Designing a minibinder for a DUF2007 protein

The target is a DUF2007 domain-containing protein from Verrucomicrobiota.

Target sequence: MKLFYTGPAVNAEMLLMMLEKHGIVGTQEFVDPSLPDDGDLNRETKVLVPEKEYERAHQLFYGEKEGEL

Starting binder sequence: SLADRPLSDEERDRLYGELLDEVLEHARREGITNARSIREIARKYYDRIAEARGLSNLAQQLRFTQEIAAALIREKERADRARRRRQ

Backbone model:
């Protein structure tokens, strides 16, 4: 697994949902796992993707629709 | 795929505003308790986000969903402050 995104927990949840819709099964980890999971929307969270999916995920999220011109 | 032209800036802004308003209204009605609740709300509107011509790739869709998330965080903070004042 390779780190793809770090940010608020709510953003991590949305990113995981979008990755799944594109066939990429990601995982999440809290930056500080010693804190209880109290549902804090701002809790700093990592999203990880399989190493072989990283380049495809990066292209999906940062690729422009630069057509086939 | 349906229309061949991109959305104008005005059309895009109107669509974003409508979607944001619907998501916030839904969140107020259901109560925001945790990040998973937000994902379920956003999932309901994801197809509309993906169909918007100005949100044709995943990066643009992510940016818009992050704006929704930020607005929902601010709304939860506002509601929490109001609750504390009554205590």
């Amino acid at each position: 697994m390779k780190l793809f995104y770090t940010g608020p927990a709510v953003n991590a949840e949305m990113l995981l949902m979008m990755l799944e819709k594109h066939g990429i099964v990601g995982t999440q980890e809290f930056v500080d796992p010693s804190l209880p999971d109290d549902g804090d929307l701002n809790r700093e969270t990592k999203v990880l993707v399989p190493e072989k999916e990283y380049e495809r995920a990066h292209q999906l999220f940062y690729g422009e629709k630069e057509g086939e011109l | 795929s349906l229309a061949d032209r991109p959305l104008s800036d005005e059309e895009r802004d109107r669509l974003y505003g409508e979607l944001l308003d619907e998501v916030l209204e839904h969140a107020r009605r259901e109560g925001i308790t945790n990040a998973r609740s937000i994902r379920e709300i956003a999932r309901k509107y994801y197809d509309r986000i993906a169909e918007a011509r100005g949100l044709s790739n995943l990066a643009q869709q992510l940016r818009f969903t992050q704006e929704i998330a930020a607005a929902l965080i601010r709304e939860k903070e506002r509601a929490d402050r109001a609750r504390r004042r009554r205590q």

Every structure and binding outcome described here is a computational prediction, not a measurement.

The starting binder, our first template, has no reliable placement on the target, so its residues have no assignable contacts. What is the effect on binding of Q66T, in its third helix?

Prediction: Neutral. The mutant is equally hard to place, and the template stays.

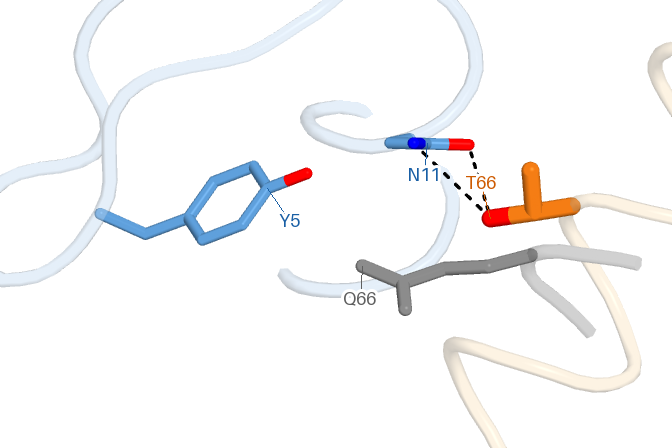
Q66T, with the old side chain in gray, the new one in orange, and target Y5 and N11 in blue. Each close-up shows one of several predicted models, with close polar atoms joined by dashes; only those that persist from model to model count as bonds in the text.

If Y46Q and D47Q were made in helix 2, with N57Q in a loop, would the binder be stronger or weaker?

Prediction: Weaker. No binding mode emerges, so contacts cannot explain the decline. The glutamines are dropped.

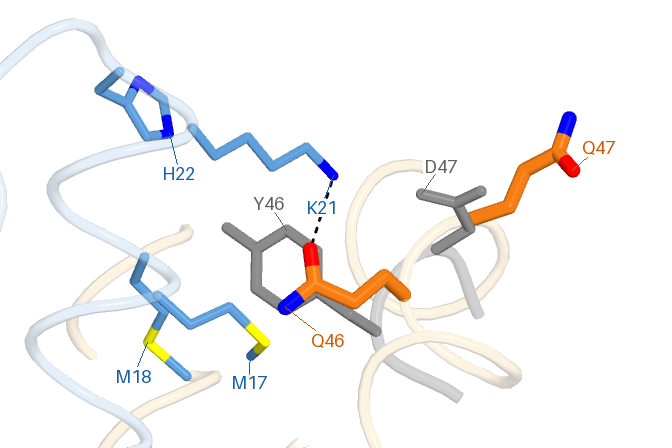
Y46Q and D47Q with target M17, M18, K21 and H22.

Could you say whether R43Y in helix 2, together with Q61L in helix 3, favors binding?

Prediction: Neither favorable nor harmful. The more hydrophobic side chains still give no dependable complex, and the template is unchanged.

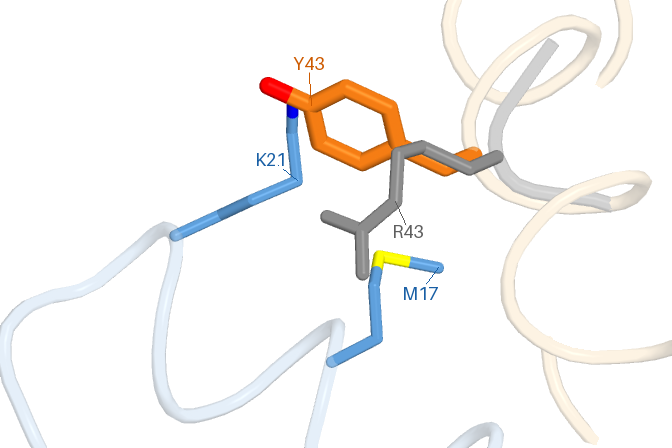
R43Y with target M17 and K21.

Is a mutant with A35M in helix 2, plus A59F and E77K in helix 3, expected to bind more strongly?

Prediction: No, it appears to bind more weakly and is set aside. Its placement remains uncertain, as does the cause.

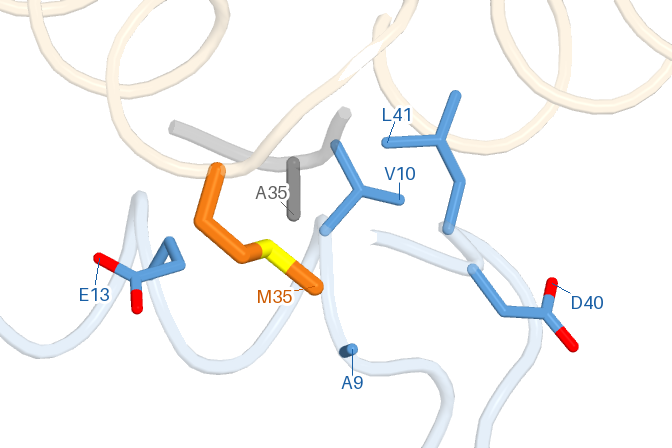
A35M with target A9, V10, E13, D40 and L41.

What is the effect of L58W, Q61M and L62Y, clustered near the start of helix 3?

Prediction: Strongly positive, and this mutant becomes the template. The binder now has a defined position. Its W58 nestles against target M18, L19, H22, L60 and F61, and hydrogen bonds to that histidine. Binder M61 meets target M18, while binder Y62 covers target M18 and F61. Large aromatic and nonpolar side chains probably anchor the binder by burying this greasy helical patch, though no single substitution can take the credit.

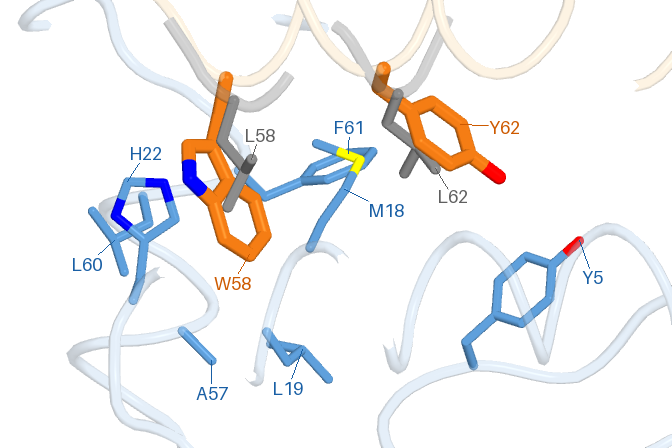
L58W and L62Y with target Y5, M18, L19, H22, A57, L60 and F61.

In this template, D47 forms a salt bridge with target K21, N57 grazes target E64, and T65 in helix 3 rests on target M14 and M18. Would D47E, N57L and T65V make a stronger or weaker binder?

Prediction: Much weaker, so none is kept. The complex loses its defined arrangement. Glutamate preserves the charge and valine roughly the shape, but their effects cannot be separated from that of the loop substitution.

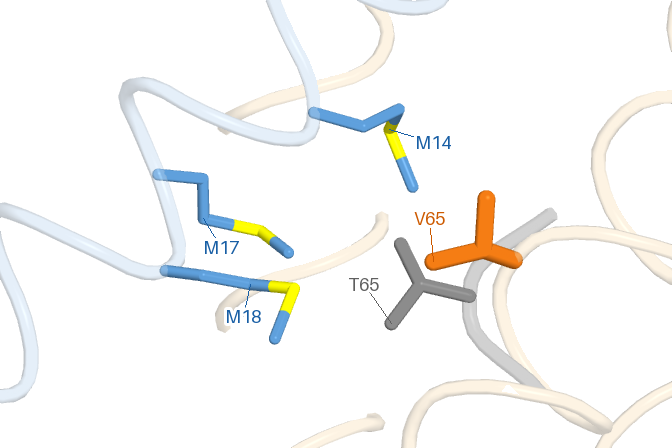
T65V, laid onto the template's pose, with target M14, M17 and M18.

Binder A35 sits against target A9, V10 and E13, whereas binder H26 in helix 1 and L55 in a loop make no lasting contact. Are H26F, A35P and L55P favorable together?

Prediction: No, highly unfavorable, and the template stays. The binder can no longer be placed reliably. Proline restricts the backbone and may disturb the start of helix 2.

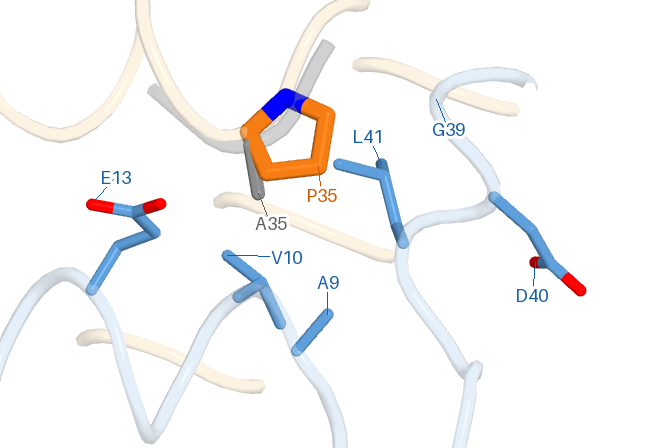
A35P with target A9, V10, E13, G39, D40 and L41.

Binder R36 brushes target E13, binder R39 forms a salt bridge with that glutamate and lies along target M17, and binder M61 touches target M18. Does a mutant with R36P, R39F and M61L bind more strongly?

Prediction: No, it appears far weaker, lacks a settled position and is discarded. Removing positive charges beside target E13 and putting proline into helix 2 are both plausible causes.

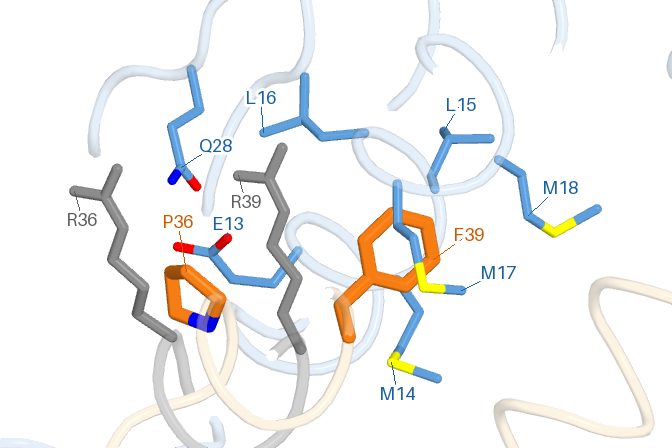
R39F and R36P, laid onto the template's pose, with target E13, M14, L15, L16, M17, M18 and Q28.

The template still has A35 against target A9, V10 and E13, and L55 without a steady partner. What is the effect of just A35P and L55P?

Prediction: Strongly negative, so the pair is rejected. Binder P35 keeps alanine's neighbors and adds target G39 and L41, while binder P55 skims target E66. Elsewhere some packing is gained, but binder W58 loses target L19 and binder R43 approaches the like-charged target K21. The interface may have shifted unfavorably; new contacts need not mean a better fit.

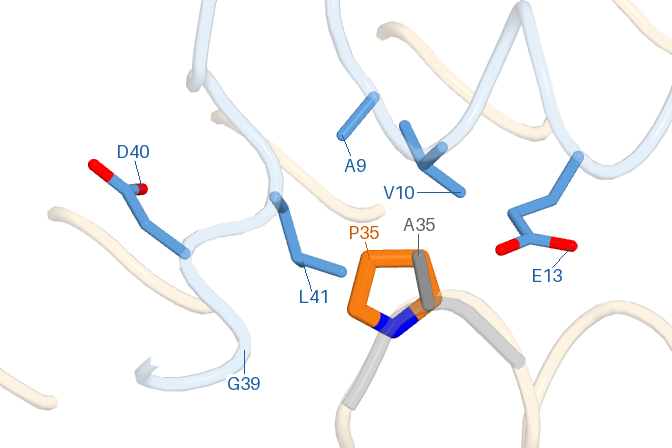
A35P beside target A9, V10, E13, G39, D40 and L41.

Binder G54 lies in a loop and has no regular contact with the target. Would G54R give a stronger or weaker binder?

Prediction: Much weaker, with no trustworthy placement, so glycine stays. Glycine allows backbone angles that other residues resist, and the loop may need them to position helix 3.

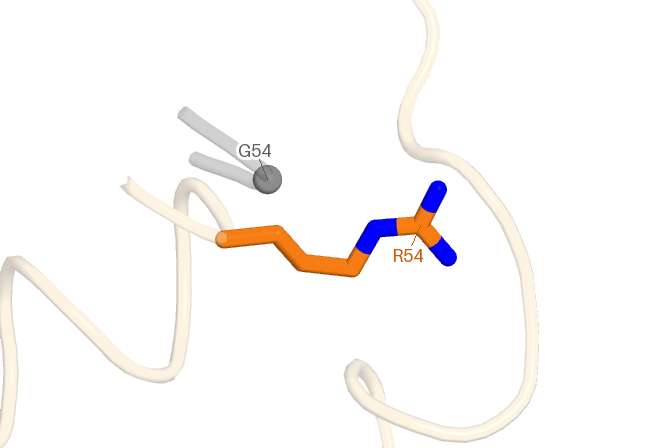
G54R, with no target residue near enough to draw.

Binder R43 leans on target M17 and forms a salt bridge with target E20. Binder E30, in helix 1, and Q66 have no steady partners. Could you say whether E30D, R43E and Q66M are favorable?

Prediction: Yes, favorable, and all three enter the template. Binder M66 reaches target N11 and M14, while binder D30 stays out of contact. Binder E43 keeps target M17 but sits near the like-charged target E20, and binder D47 loses its bridge to target K21. The methionine's new packing may outweigh these electrostatic costs, although it is not tested alone.

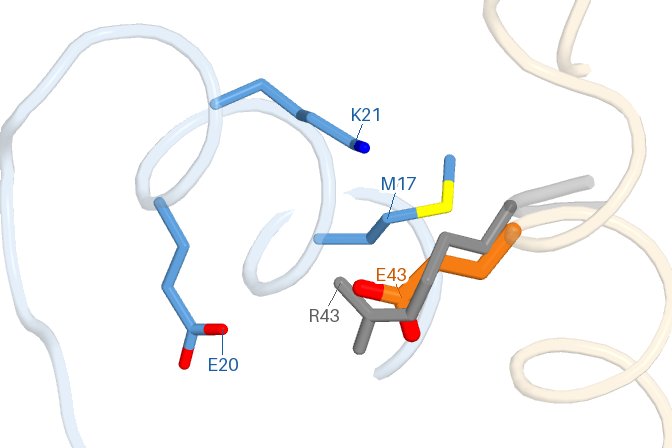
R43E with target M17, E20 and K21.

Binder R39 now pairs with target E13 and E20, binder A42 fits against target M14, and binder S56, in a loop, grazes target E68 and L69. Does a mutant with R39H, A42G and S56L bind more strongly?

Prediction: No, it appears far weaker and is dropped. No clear binding mode remains. Histidine is shorter than arginine and mostly uncharged, so it probably cannot sustain the salt bridges, and glycine may loosen helix 2.

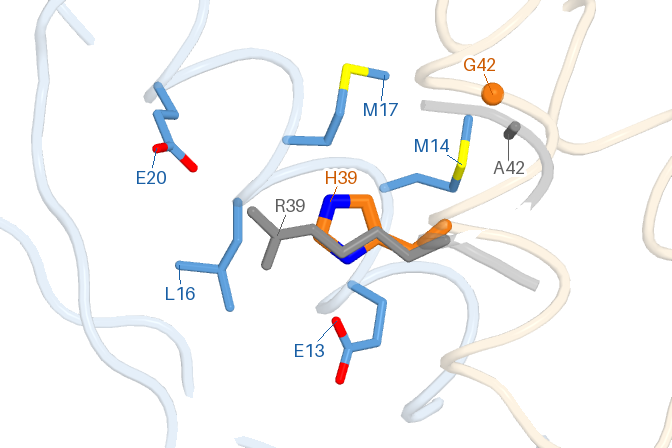
R39H and A42G with target E13, M14, L16, M17 and E20.

In helix 2, I38 contacts target V10 and L41, and Y46 spans target M17, M18 and K21. Binder L55 remains unengaged. What is the effect of I38V, Y46E and L55F?

Prediction: Strongly negative, and the template stays. Binder V38 keeps the same partners, and F55 finds none. Binder E46 gains a salt bridge with target K21 but leaves both methionines, suggesting that a charge pair is a poor replacement for a ring covering nonpolar surface.

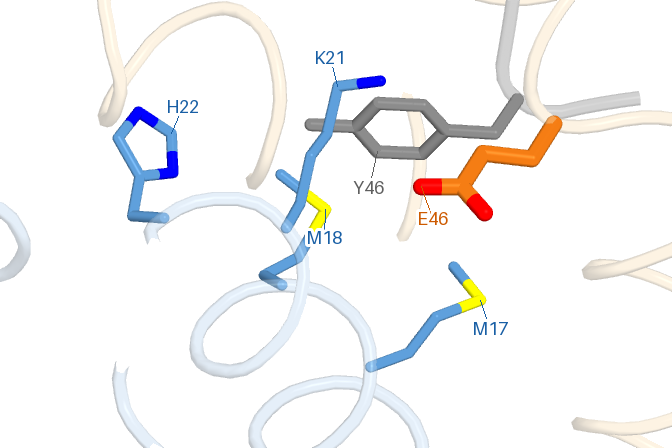
Y46E with target M17, M18, K21 and H22.

Binder R36 lies against target E13, and binder A42 against target M14. Would R36Y with A42G make the binder stronger or weaker?

Prediction: Much weaker, and neither is kept. Both mutants containing A42G lose their defined placement, which hints that alanine's methyl group and preference for helices matter. Each also removes an arginine near target E13, however, so the blame is uncertain.

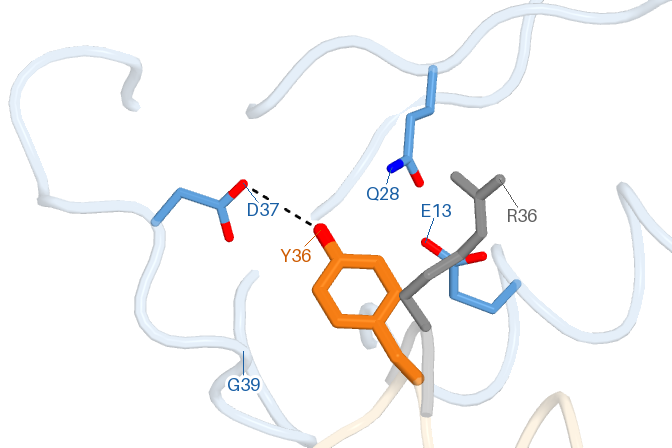
R36Y with target E13, Q28, D37 and G39.

Binder E43 touches target M17, close to the negative charge of target E20. Is E43W a favorable substitution?

Prediction: No, unfavorable, so glutamate stays. The tryptophan contacts target M17 and K21, but binder T65 loses target M18. The bulky ring may nudge the interface, though the contacts do not clearly explain the decline.

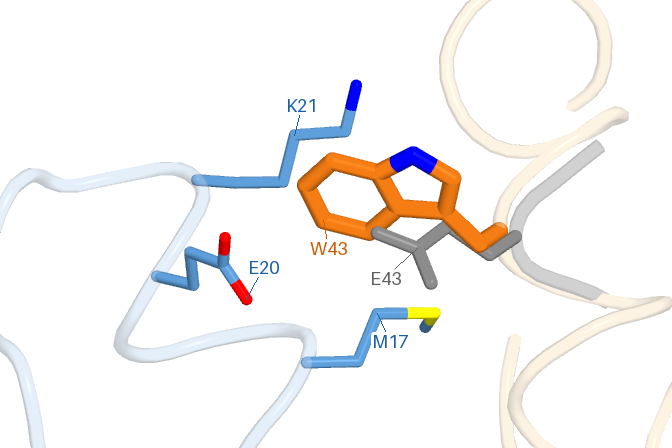
E43W with target M17, E20 and K21.

Neither binder Y16, in helix 1, nor the loop's L55 touches the target consistently. Is a mutant with Y16F and L55P expected to bind more strongly?

Prediction: Yes, it appears stronger and becomes the template. Neither new residue engages the target, but binder Y62 gains target M14, and binder T65 trades target M18 for M17. The benefit is probably indirect, perhaps through internal packing or a stiffer loop. Since L55P is tolerated here, A35P looks the likelier culprit in their earlier pairing.

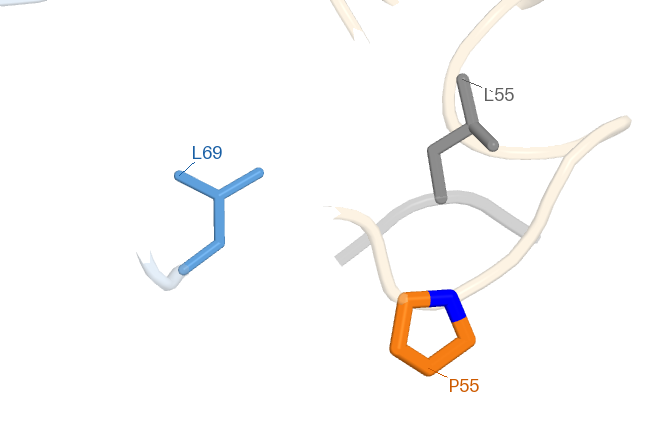
L55P with target L69.

In the binder's loops, N34 lightly touches target G39 and L41, and N57 brushes target E64. In helix 3, K76 rests on target L41. What is the effect of N34D, N57Y and K76A?

Prediction: Strongly negative, and all are discarded. The binder's position becomes uncertain. Shortening the lysine may uncover target L41, and aspartate may be unwelcome beside an acidic target loop, but the causes cannot be separated.

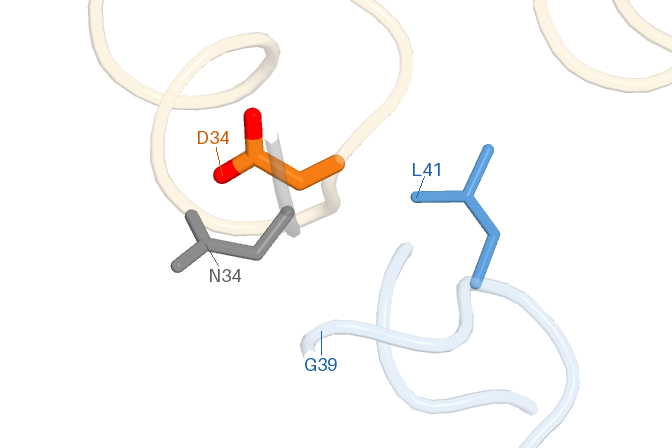
N34D with target G39 and L41.

Binder W58 now sits among target L15, M18, H22, L60 and F61. If W58F were made, would the binder be stronger or weaker?

Prediction: Stronger, and the substitution joins the template. Phenylalanine keeps all those neighbors and adds target L19. Binder E43 also gains a salt bridge with target K21, and binder M61 regains target M18. The smaller ring probably seats better in the hydrophobic pocket, letting nearby side chains settle.

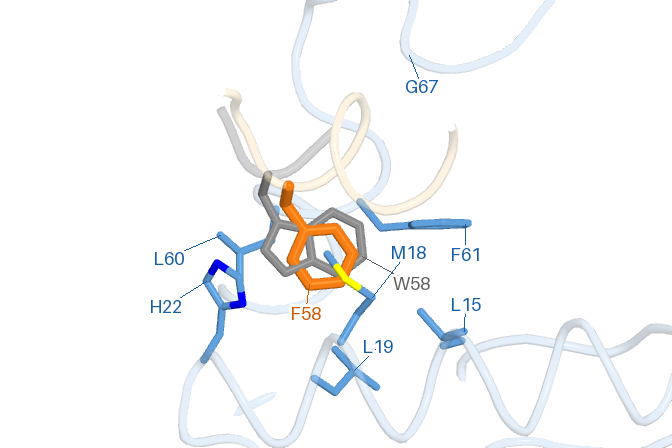
W58F with target L15, M18, L19, H22, L60, F61 and G67.

Binder F58 fills that pocket, and binder M66 lies against target N11 and M14. Could you say whether F58P with M66E is favorable?

Prediction: No, unfavorable, and the template stays. Binder P58 retains target H22, L60 and F61 but loses target L15, M18 and L19. Binder E66 has no lasting partner. Binder Y62 loses target M14 and its hydrogen bond to the backbone of target N11. Fresh contacts, from binder Y62 to target Y62 and binder T65 to target M18, apparently cannot replace the lost nonpolar packing.

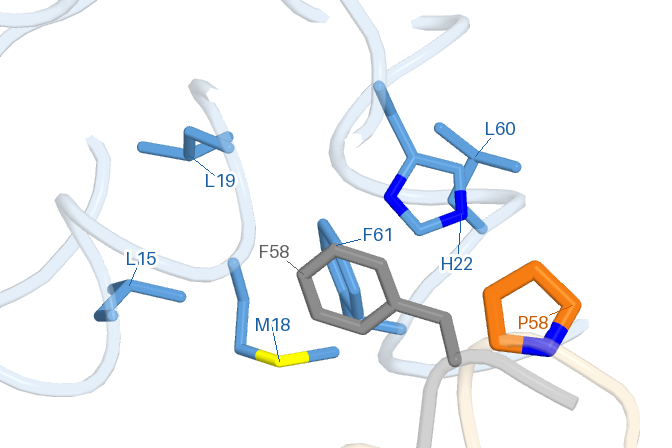
F58P with target L15, M18, L19, H22, L60 and F61.

The best design overall carries Y16F, E30D, R43E, L55P, L58F, Q61M, L62Y and Q66M. It has a confidently modelled interface and is predicted to bind far better than the starting binder.

Final binder sequence: SLADRPLSDEERDRLFGELLDEVLEHARRDGITNARSIREIAEKYYDRIAEARGPSNFAQMYRFTMEIAAALIREKERADRARRRRQ

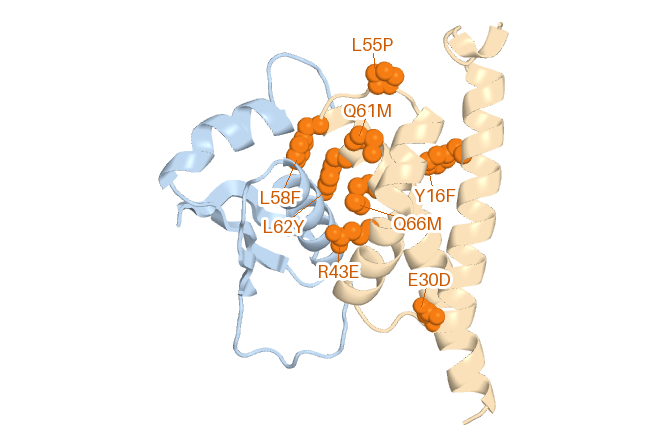
The final complex, with the target in pale blue, the binder in pale orange, and side chains that differ from the start as orange spheres.

The predictions favor a binder that covers this target's methionine-rich helical face with helices 2 and 3. On helix 3, they favor an aromatic ring at position 58, phenylalanine over tryptophan, in the pocket of target L15, M18, L19, H22, L60 and F61. Methionines at binder positions 61 and 66 cover target M18 and M14 respectively, and tyrosine at 62 combines nonpolar packing with a hydrogen bond to the backbone of target N11. Farther along, binder I73 and K76 meet target L41.

On helix 2, the favored pattern is alanine at 35 and 42, a branched nonpolar residue at 38, and tyrosine at 46 across target M17 and M18. Charges border this patch, with binder R36 and R39 facing target E13 and binder E43 facing target K21.

The predictions disfavor arginine in place of binder G54 and tryptophan at 43. Less certainly, because these substitutions come in combinations, they also argue against proline or glycine in the contacting helices, removing the arginines near target E13, and placing glutamate at 46 or 66, where the target offers nonpolar surface.